Side-chain requirements of a nanobody against a bacterial cytochrome c

A surface that mixes charged groups, small polar residues and exposed hydrocarbon poses a chemical problem: a binder must cover the nonpolar parts while replacing the hydrogen bonds that the polar parts make with water. The site studied here, formed by helices and loops of cytochrome c from a Verrucomicrobiota bacterium, was such a surface. All structures and outcomes below came from model prediction, and none from experiment.

The target sequence was: MMLRWQVTESVLLMALILGSCSKPREDSASTAGEPTTHAGETIFQTRCFVCHGREGQGNGPASTGLGAPVRDLTSPSWQDSASDETIRSVIRNGAQAVGGSAAMTPNRDLSDGQVESLVRYIRTLRRR

The starting binder, a 112-residue nanobody, was: EVQLVESGGGLVQAGGSLRLSCVASGITLSPDRVAWYRQPPGNERDWVATILFGKSFYADSVKGRFTVSRDNAKNTLYLQMNSLEPEDTATYYCWDKSYNIWGQGTLVTVSS

The predicted pose of the binder on its target:
């Protein structure tokens, strides 16, 4: 699984400060031919959160050492302006290829399905 | 050929110390990012500590008790664990970002 439990707990922690934003996904993903967010959530909470934060706010425990701000993945303006294709490319190839920080290094080990699952999980981080 | 091998685990009483080693062979440990993770029995792998661009970062649960370091001449990553608690019982894994490779793990058991 299904690490829905852990994601829910992380979201609970953040609800205090940010006002009336809602909702994390709490759920198991669809199984019917649609890539799930479960693999993406697992990858994010294992390797990505160290910089991005467990809720994607760019406030991870290592974020202060990078020489540039870490992107706030919860930002509605960023979520609305960033295409899925750009997000896939940044995950796979790193951010430097699109003018971003060299600290966001490539993840070429991830399969296409894993990258797609990460993109869908990142979309769930959007603050309302 | 390309591998990370952890060692130094074992049984230790609460309050004790252990030093874990992770030796890389077939590759040079990533200059950018190497890390320790742990998997408690019956639970998922959790982040413990990272060296990221020469700076060290720690999970809240281990800050002040654990120290990550590396020796590039020996191609080795270390985790010094002090003031061990039963909650630190886990299999400890090292991870190299450049090759996205994990070691096989070394078991640490902390008895109360």
């Amino acid at each position: 699984m299904m690490l829905r439990w852990q994601v829910t707990e992380s979201v609970l922690l953040m609800a205090l400060i940010l006002g009336s934003c809602s909702k994390p996904r709490e759920d198991s993903a669809s199984t019917a031919g649609e890539p799930t967010t479960h693999a993406g959530e697992t990858i994010f909470q294992t390797r990505c959160f160290v910089c991005h934060g467990r809720e994607g706010q760019g406030n991870g425990p290592a974020s202060t050492g990078l020489g540039a701000p870490v992107r706030d993945l919860t930002s509605p303006s960023w979520q609305d302006s960033a295409s899925d294709e750009t997000i896939r490319s940044v995950i796979r190839n790193g951010a430097q290829a699109v003018g971003g920080s060299a600290a966001m290094t490539p993840n070429r080990d991830l399969s296409d399905g894993q990258v797609e699952s990460l993109v869908r999980y990142i979309r769930t981080l959007r603050r309302r | 050929e390309v591998q990370l091998v952890e060692s130094g685990g074992g049984l230790v009483q609460a309050g004790g110390s252990l030093r874990l080693s992770c030796v890389a062979s077939g590759i040079t440990l990533s200059p950018d990012r190497v890390a320790w993770y742990r998997q408690p029995p019956g639970n998922e792998r959790d982040w413990v500590a990272t060296i990221l661009f020469g700076k060290s970062f720690y999970a809240d649960s281990v800050k002040g008790r654990f120290t990550v370091s590396r020796d590039n001449a020996k191609n080795t990553l270390y985790l010094q664990m002090n003031s061990l608690e039963p909650e630190d019982t886990a299999t400890y894994y090292c991870w190299d970002k450049s090759y996205n490779i994990w070691g096989q793990g070394t078991l640490v058991t902390v008895s109360s």

Residues were numbered sequentially along each chain, with no antibody scheme. In the starting model, the binder's framework met the target's helical residues: Trp47 lay against Phe49, Val50 and nearby loop residue Pro61, while Tyr37 and Trp102 rested on Thr46. From CDR2, Leu52, Phe53 and Phe57 covered the target's loops. CDR1 and CDR3 surrounded the target's Arg47 and reached its Thr105, Pro106 and Asp109. Each mutant was compared with the baseline, the best design up to that point.

The mutant carrying F53R and K97M ranked far worse than the starting design. The binder's Phe53 had rested on the target's Ala103, and its Lys97, in CDR3, had hydrogen-bonded to Thr105 and the backbone of Pro106. No reliable pose emerged. Arginine put a charge at a nonpolar contact and methionine removed a hydrogen-bond donor, so either swap could have been responsible.

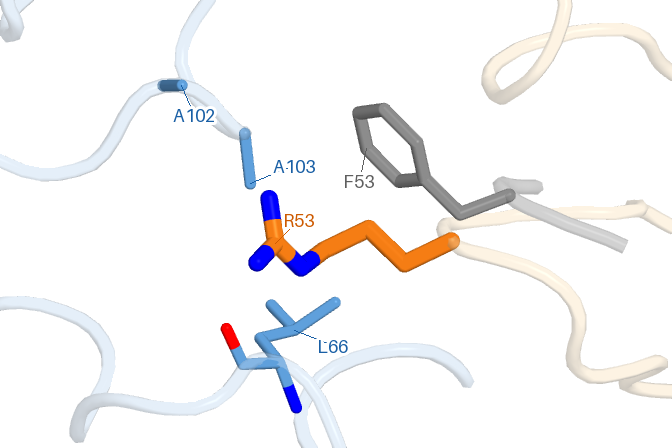
F53R near target Leu66, Ala102 and Ala103, with the old side chain gray, the new one orange and target residues blue. The close-ups each come from a single predicted structure, whose polar contacts are dashed; only those that persist from model to model count as bonds in the text.

Combining R33Q with K97Y sent computed binding sharply down. The binder's Arg33, in CDR1, had hydrogen-bonded to the backbone of the target's Arg47. This mutant could not be placed with confidence either. Both new side chains could donate hydrogen bonds, but perhaps lacked the reach, flexibility or charge of the originals.

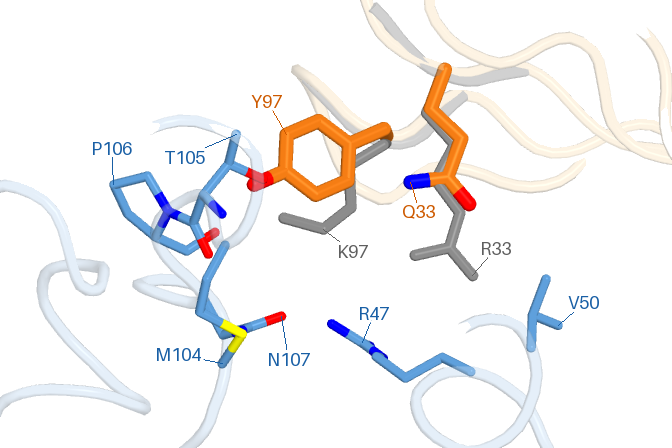
K97Y and R33Q laid onto the earlier design's pose, near target Arg47, Val50 and Met104 to Asn107.

With F57Y and N100A, the modelled interaction got stronger, and this mutant became the baseline. The pose shifted. The binder's Phe57 had touched the target's Ala62 and Gly65, whereas Tyr57 kept only Ala62. Ala100 still lay against the target's Asp109 but gave up the hydrogen bonds that Asn100 had made to it and to Arg47. These losses did not explain the gain, although exposed hydrogen bonds often add little because water competes for them.

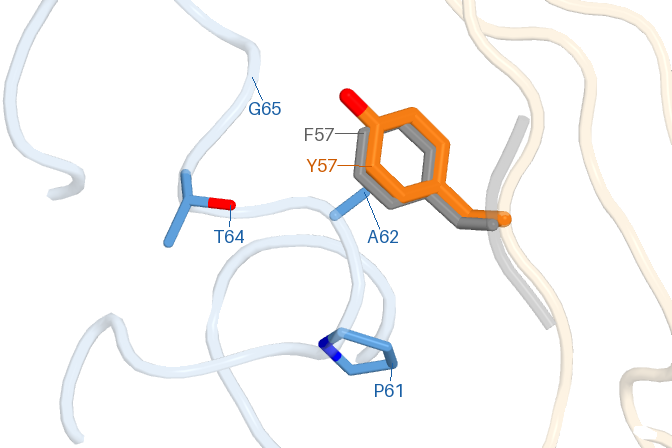
F57Y beside target Pro61, Ala62, Thr64 and Gly65.

S30G together with K97R was predicted to be very damaging. Binder position 30 made no lasting contact in either form. Arg97 kept bonds to the target's Thr105 and exchanged Pro106 for Asn107, but brought its positive charge close to the target's Arg47. In the altered pose, the binder's Arg33 moved from the backbone of Arg47 to that of Ala103, its Asp46 lost a salt bridge with the target's Arg54, and its Phe53 left Leu66. The larger side chain may have disturbed the fit well beyond its own position.

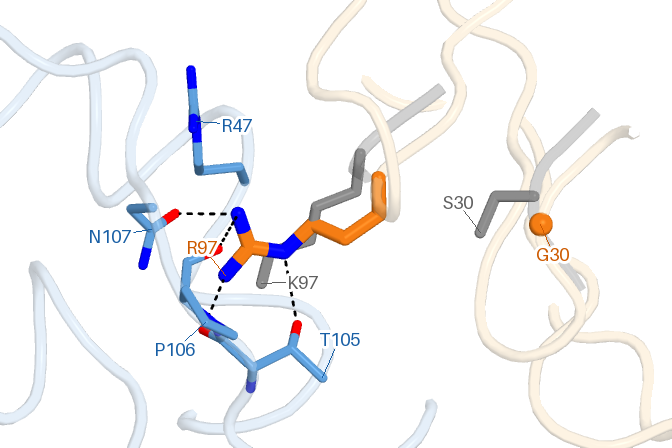
K97R and S30G, with target Arg47, Thr105, Pro106 and Asn107.

A mutant pairing K97R with S98V ranked worse. Arg97 again bonded to the target's Thr105 and Asn107, while neither serine nor valine at binder position 98 held a contact. The binder moved, gaining a bond from its Arg45 backbone to the target's Thr46, but Arg33 lost Arg47, Asp46 lost Arg54 and Phe53 lost Ala103. No close approach of like charges appeared, so repulsion alone seemed an incomplete account of arginine at position 97.

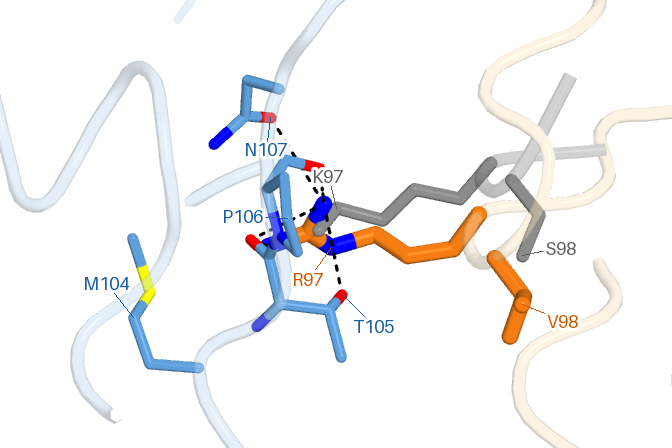
K97R and S98V, with target Met104 to Asn107.

R33L and K55D weakened the modelled interaction greatly and left no dependable pose. Leucine could not replace the hydrogen bond from the binder's Arg33 to the target's Arg47 backbone. The binder's Lys55 had only grazed the target's Gly65, which made position 33 the likelier cause, though the charge reversal could also have mattered.

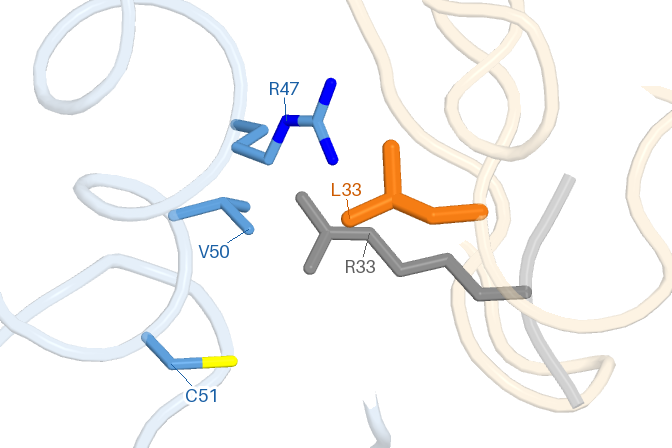
R33L near target Arg47, Val50 and Cys51.

The swaps R33F and A100N were predicted to be harmful. In a shifted pose, the binder's Phe33 settled against the target's Val50, and Asn100 bonded to Arg47 in place of alanine's contact with Asp109. The ring thus found a nonpolar partner, but the new contacts apparently did not repay the lost backbone bond and the other changes.

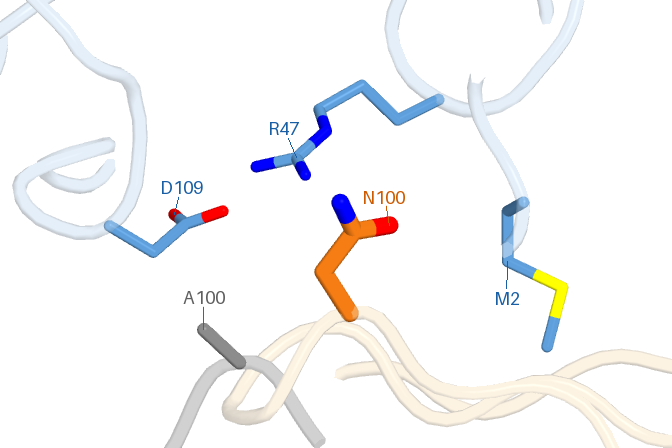
A100N near target Met2, Arg47 and Asp109.

When G54A accompanied K97R, computed binding fell steeply, and the model gave no trustworthy arrangement. The binder's Gly54 had no regular target partner, although a methyl group there could have restricted the CDR2 turn. Lys97, meanwhile, had bonded to the target's Thr105 and to the backbone of both Thr105 and Pro106, a geometry that arginine had not reproduced in earlier mutants.

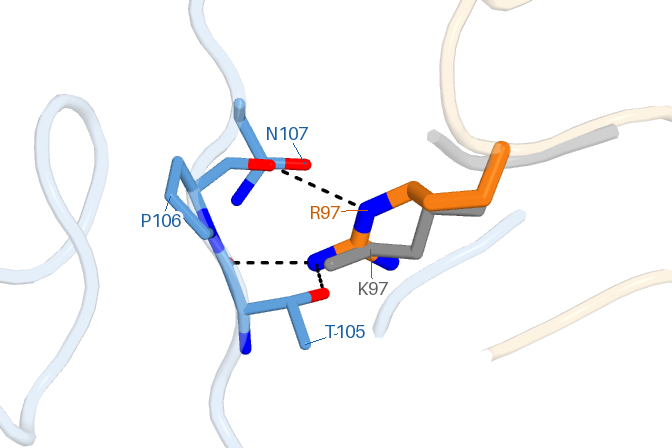
K97R beside target Thr105, Pro106 and Asn107.

The R33M and K97S mutant ranked far below the baseline, with its position on the target unresolved. Methionine offered length without a donor for the target's Arg47 backbone, and serine offered a donor probably too short to reach Thr105 and Pro106.

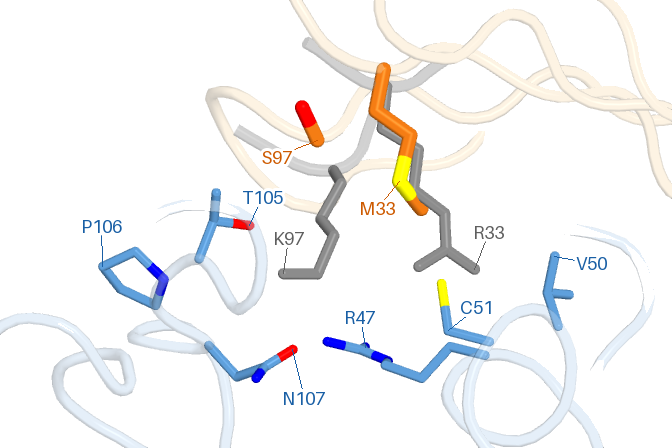
K97S and R33M laid onto the earlier design's pose, near target Arg47, Val50, Cys51 and Thr105 to Asn107.

S30G and V34D, both in CDR1, were predicted to be advantageous and were carried into the new baseline. Neither position held a contact with the target before or after. The pose changed, however, and the binder's Asp32 now lay against the target's Thr105 and hydrogen-bonded to it. The swaps may have reshaped the loop so that a carboxylate could meet the threonine, but their separate effects were unknown.

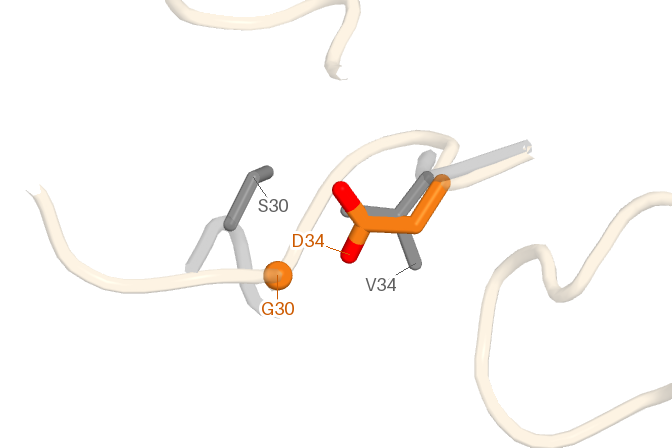
S30G and V34D, with no target residue close enough to be drawn.

On this baseline, K97R with S98V drove computed binding far down. As the binder shifted, Arg97 bonded to the target's Ala103 backbone and held Thr105 only through its own main chain, while the Val98 backbone bonded to the target's Arg108. The binder lost its hydrogen bonds from Asp32 to Thr105 and from Arg33 to Arg47, and Leu52 left Leu66. New bonds seemed a poor exchange for the established arrangement.

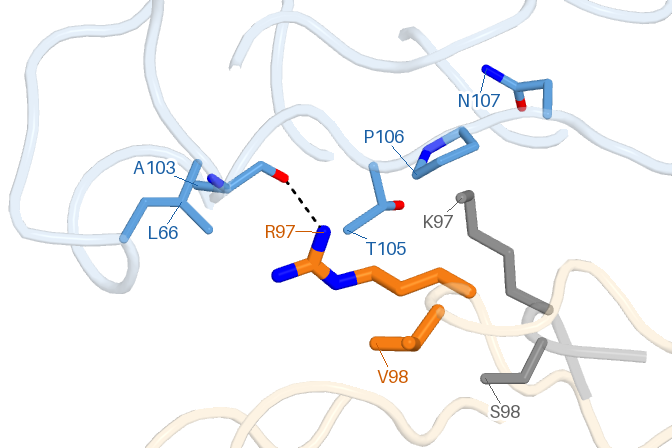
K97R and S98V, with target Leu66, Ala103 and Thr105 to Asn107.

Y57F and A100N, which restored two starting residues, made the modelled interaction weaker. The binder's Phe57 regained the target's Gly65, Asn100 regained its bonds to Arg47 and Asp109, and Lys55 bonded to the Gly65 backbone. Yet the pose moved, taking the binder's Leu52 and Phe53 off Leu66 and costing Lys97 its bond to the Thr105 backbone. Tyr57 and Ala100 had now been favored as a pair in two backgrounds, possibly because of how they seated the rest of the interface.

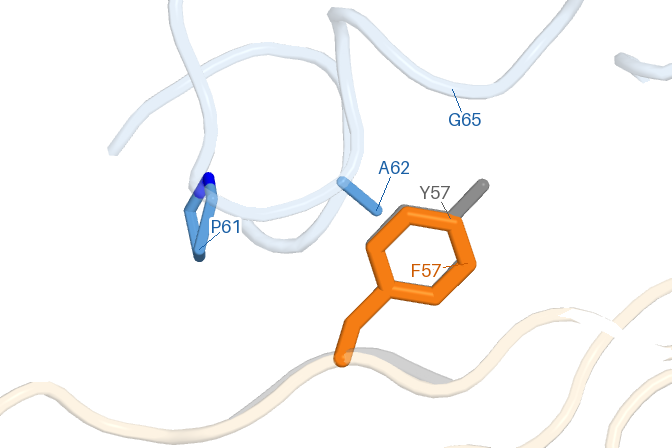
Y57F near target Pro61, Ala62 and Gly65, with the old binder laid onto the new pose.

For L29F with K97R, the prediction was severely damaging, and no credible pose was found. The binder's Leu29 had no persistent target contact, so a larger ring might have acted through the shape of CDR1. The loss of lysine's fit to the target's Thr105 and Pro106 was an equally plausible cause.

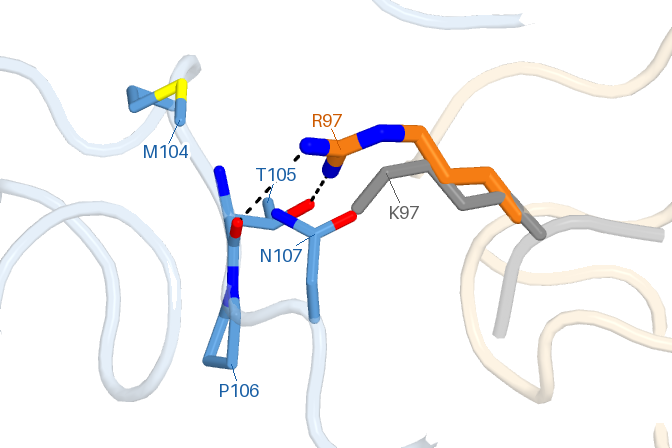
K97R with target Met104 to Asn107.

Computed binding went down with F53G and S98V. Glycine removed the ring that had covered the target's Leu66 and Ala103, and Val98 found no steady partner. In the resulting pose the binder's Leu52 also left Leu66, Arg33 lost its backbone bond, and Lys97 came near the like charge of the target's Arg47. The ring may therefore have helped to hold the whole binder in place.

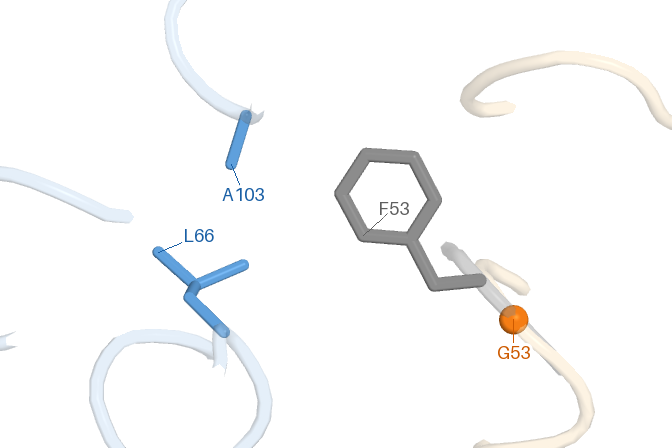
F53G near target Leu66 and Ala103.

T28I combined with S98V ranked worse. Neither binder position had a lasting target contact, old or new, so the contacts offered no explanation. The result did suggest that S98V might have contributed to earlier losses.

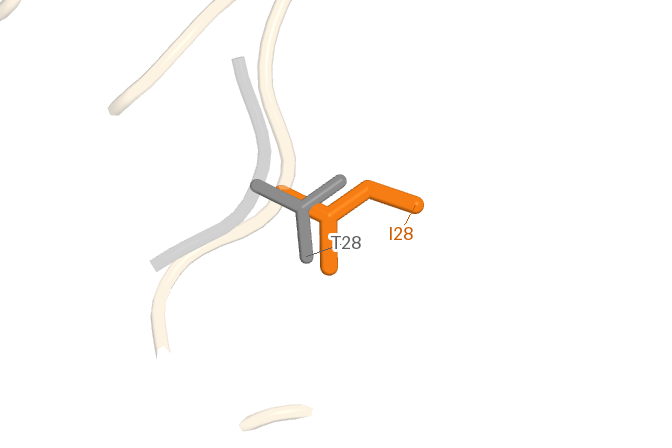
T28I, with no target residue close enough to be drawn.

R33E and Y57R were predicted to be highly harmful, and the complex could not be modelled with confidence. Glutamate might seem a natural partner for the target's Arg47, but the binder's Arg33 had bonded to that residue's backbone, and a carboxylate cannot serve as the donor. Arg57 also replaced an aromatic contact on the target's Ala62 with a charged side chain.

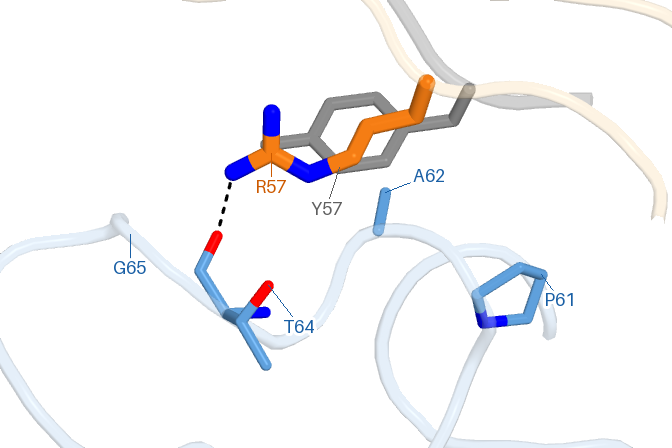
Y57R near target Pro61, Ala62, Thr64 and Gly65.

With L52Q and Y57F, the modelled interaction became much weaker. The binder's Phe57 kept tyrosine's contact with the target's Ala62, but Gln52 only brushed Leu66, and Phe53 lost that residue too. A polar amide probably suited this hydrocarbon patch poorly, although the missing tyrosine hydroxyl may have shared the blame.

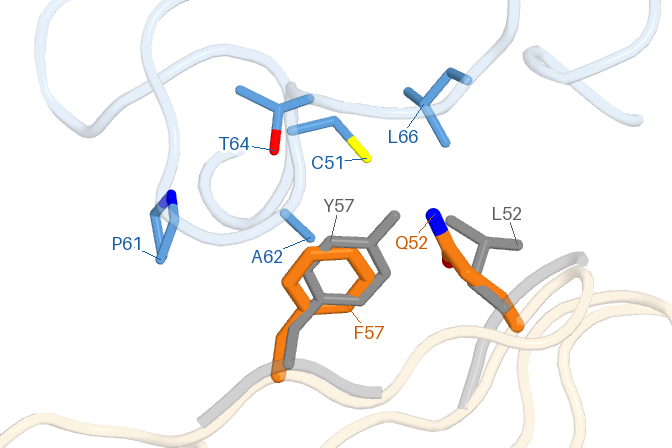
Y57F and L52Q, with target Cys51, Pro61, Ala62, Thr64 and Leu66.

The best design overall carried S30G, V34D, F57Y and N100A. It ranked far better than the start, and its interface was predicted with moderate confidence.

Its sequence was: EVQLVESGGGLVQAGGSLRLSCVASGITLGPDRDAWYRQPPGNERDWVATILFGKSYYADSVKGRFTVSRDNAKNTLYLQMNSLEPEDTATYYCWDKSYAIWGQGTLVTVSS

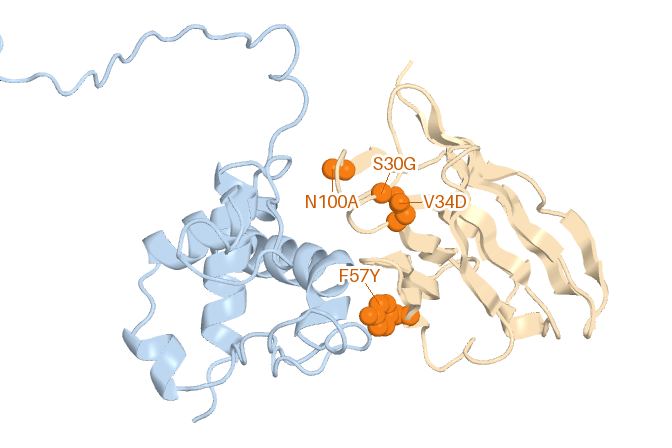
The final complex, with the target pale blue, the binder pale orange and side chains that differ from the start as orange spheres.

The predictions favored a binder with long, positively charged donors directed at the target's backbone: Arg33 for Arg47, and Lys97 for Thr105 and Pro106, with Asp32 also engaging Thr105. They favored nonpolar cover from Leu52 and Phe53 over the target's Leu66 and Ala103, and the pairing of Tyr57 on Ala62 with a small Ala100 beside Asp109. The binder's Tyr37, Asp46, Trp47, Trp95 and Trp102 completed the interface, though they were never varied. Because swaps always came in pairs, each single preference remained an inference. The changes to avoid, on these predictions, were replacing Arg33 or Lys97, even lysine with arginine, putting polar side chains or glycine over the Leu66 patch, and introducing Val98. Extra hydrogen bonds were not favored when they came at the expense of the existing fit.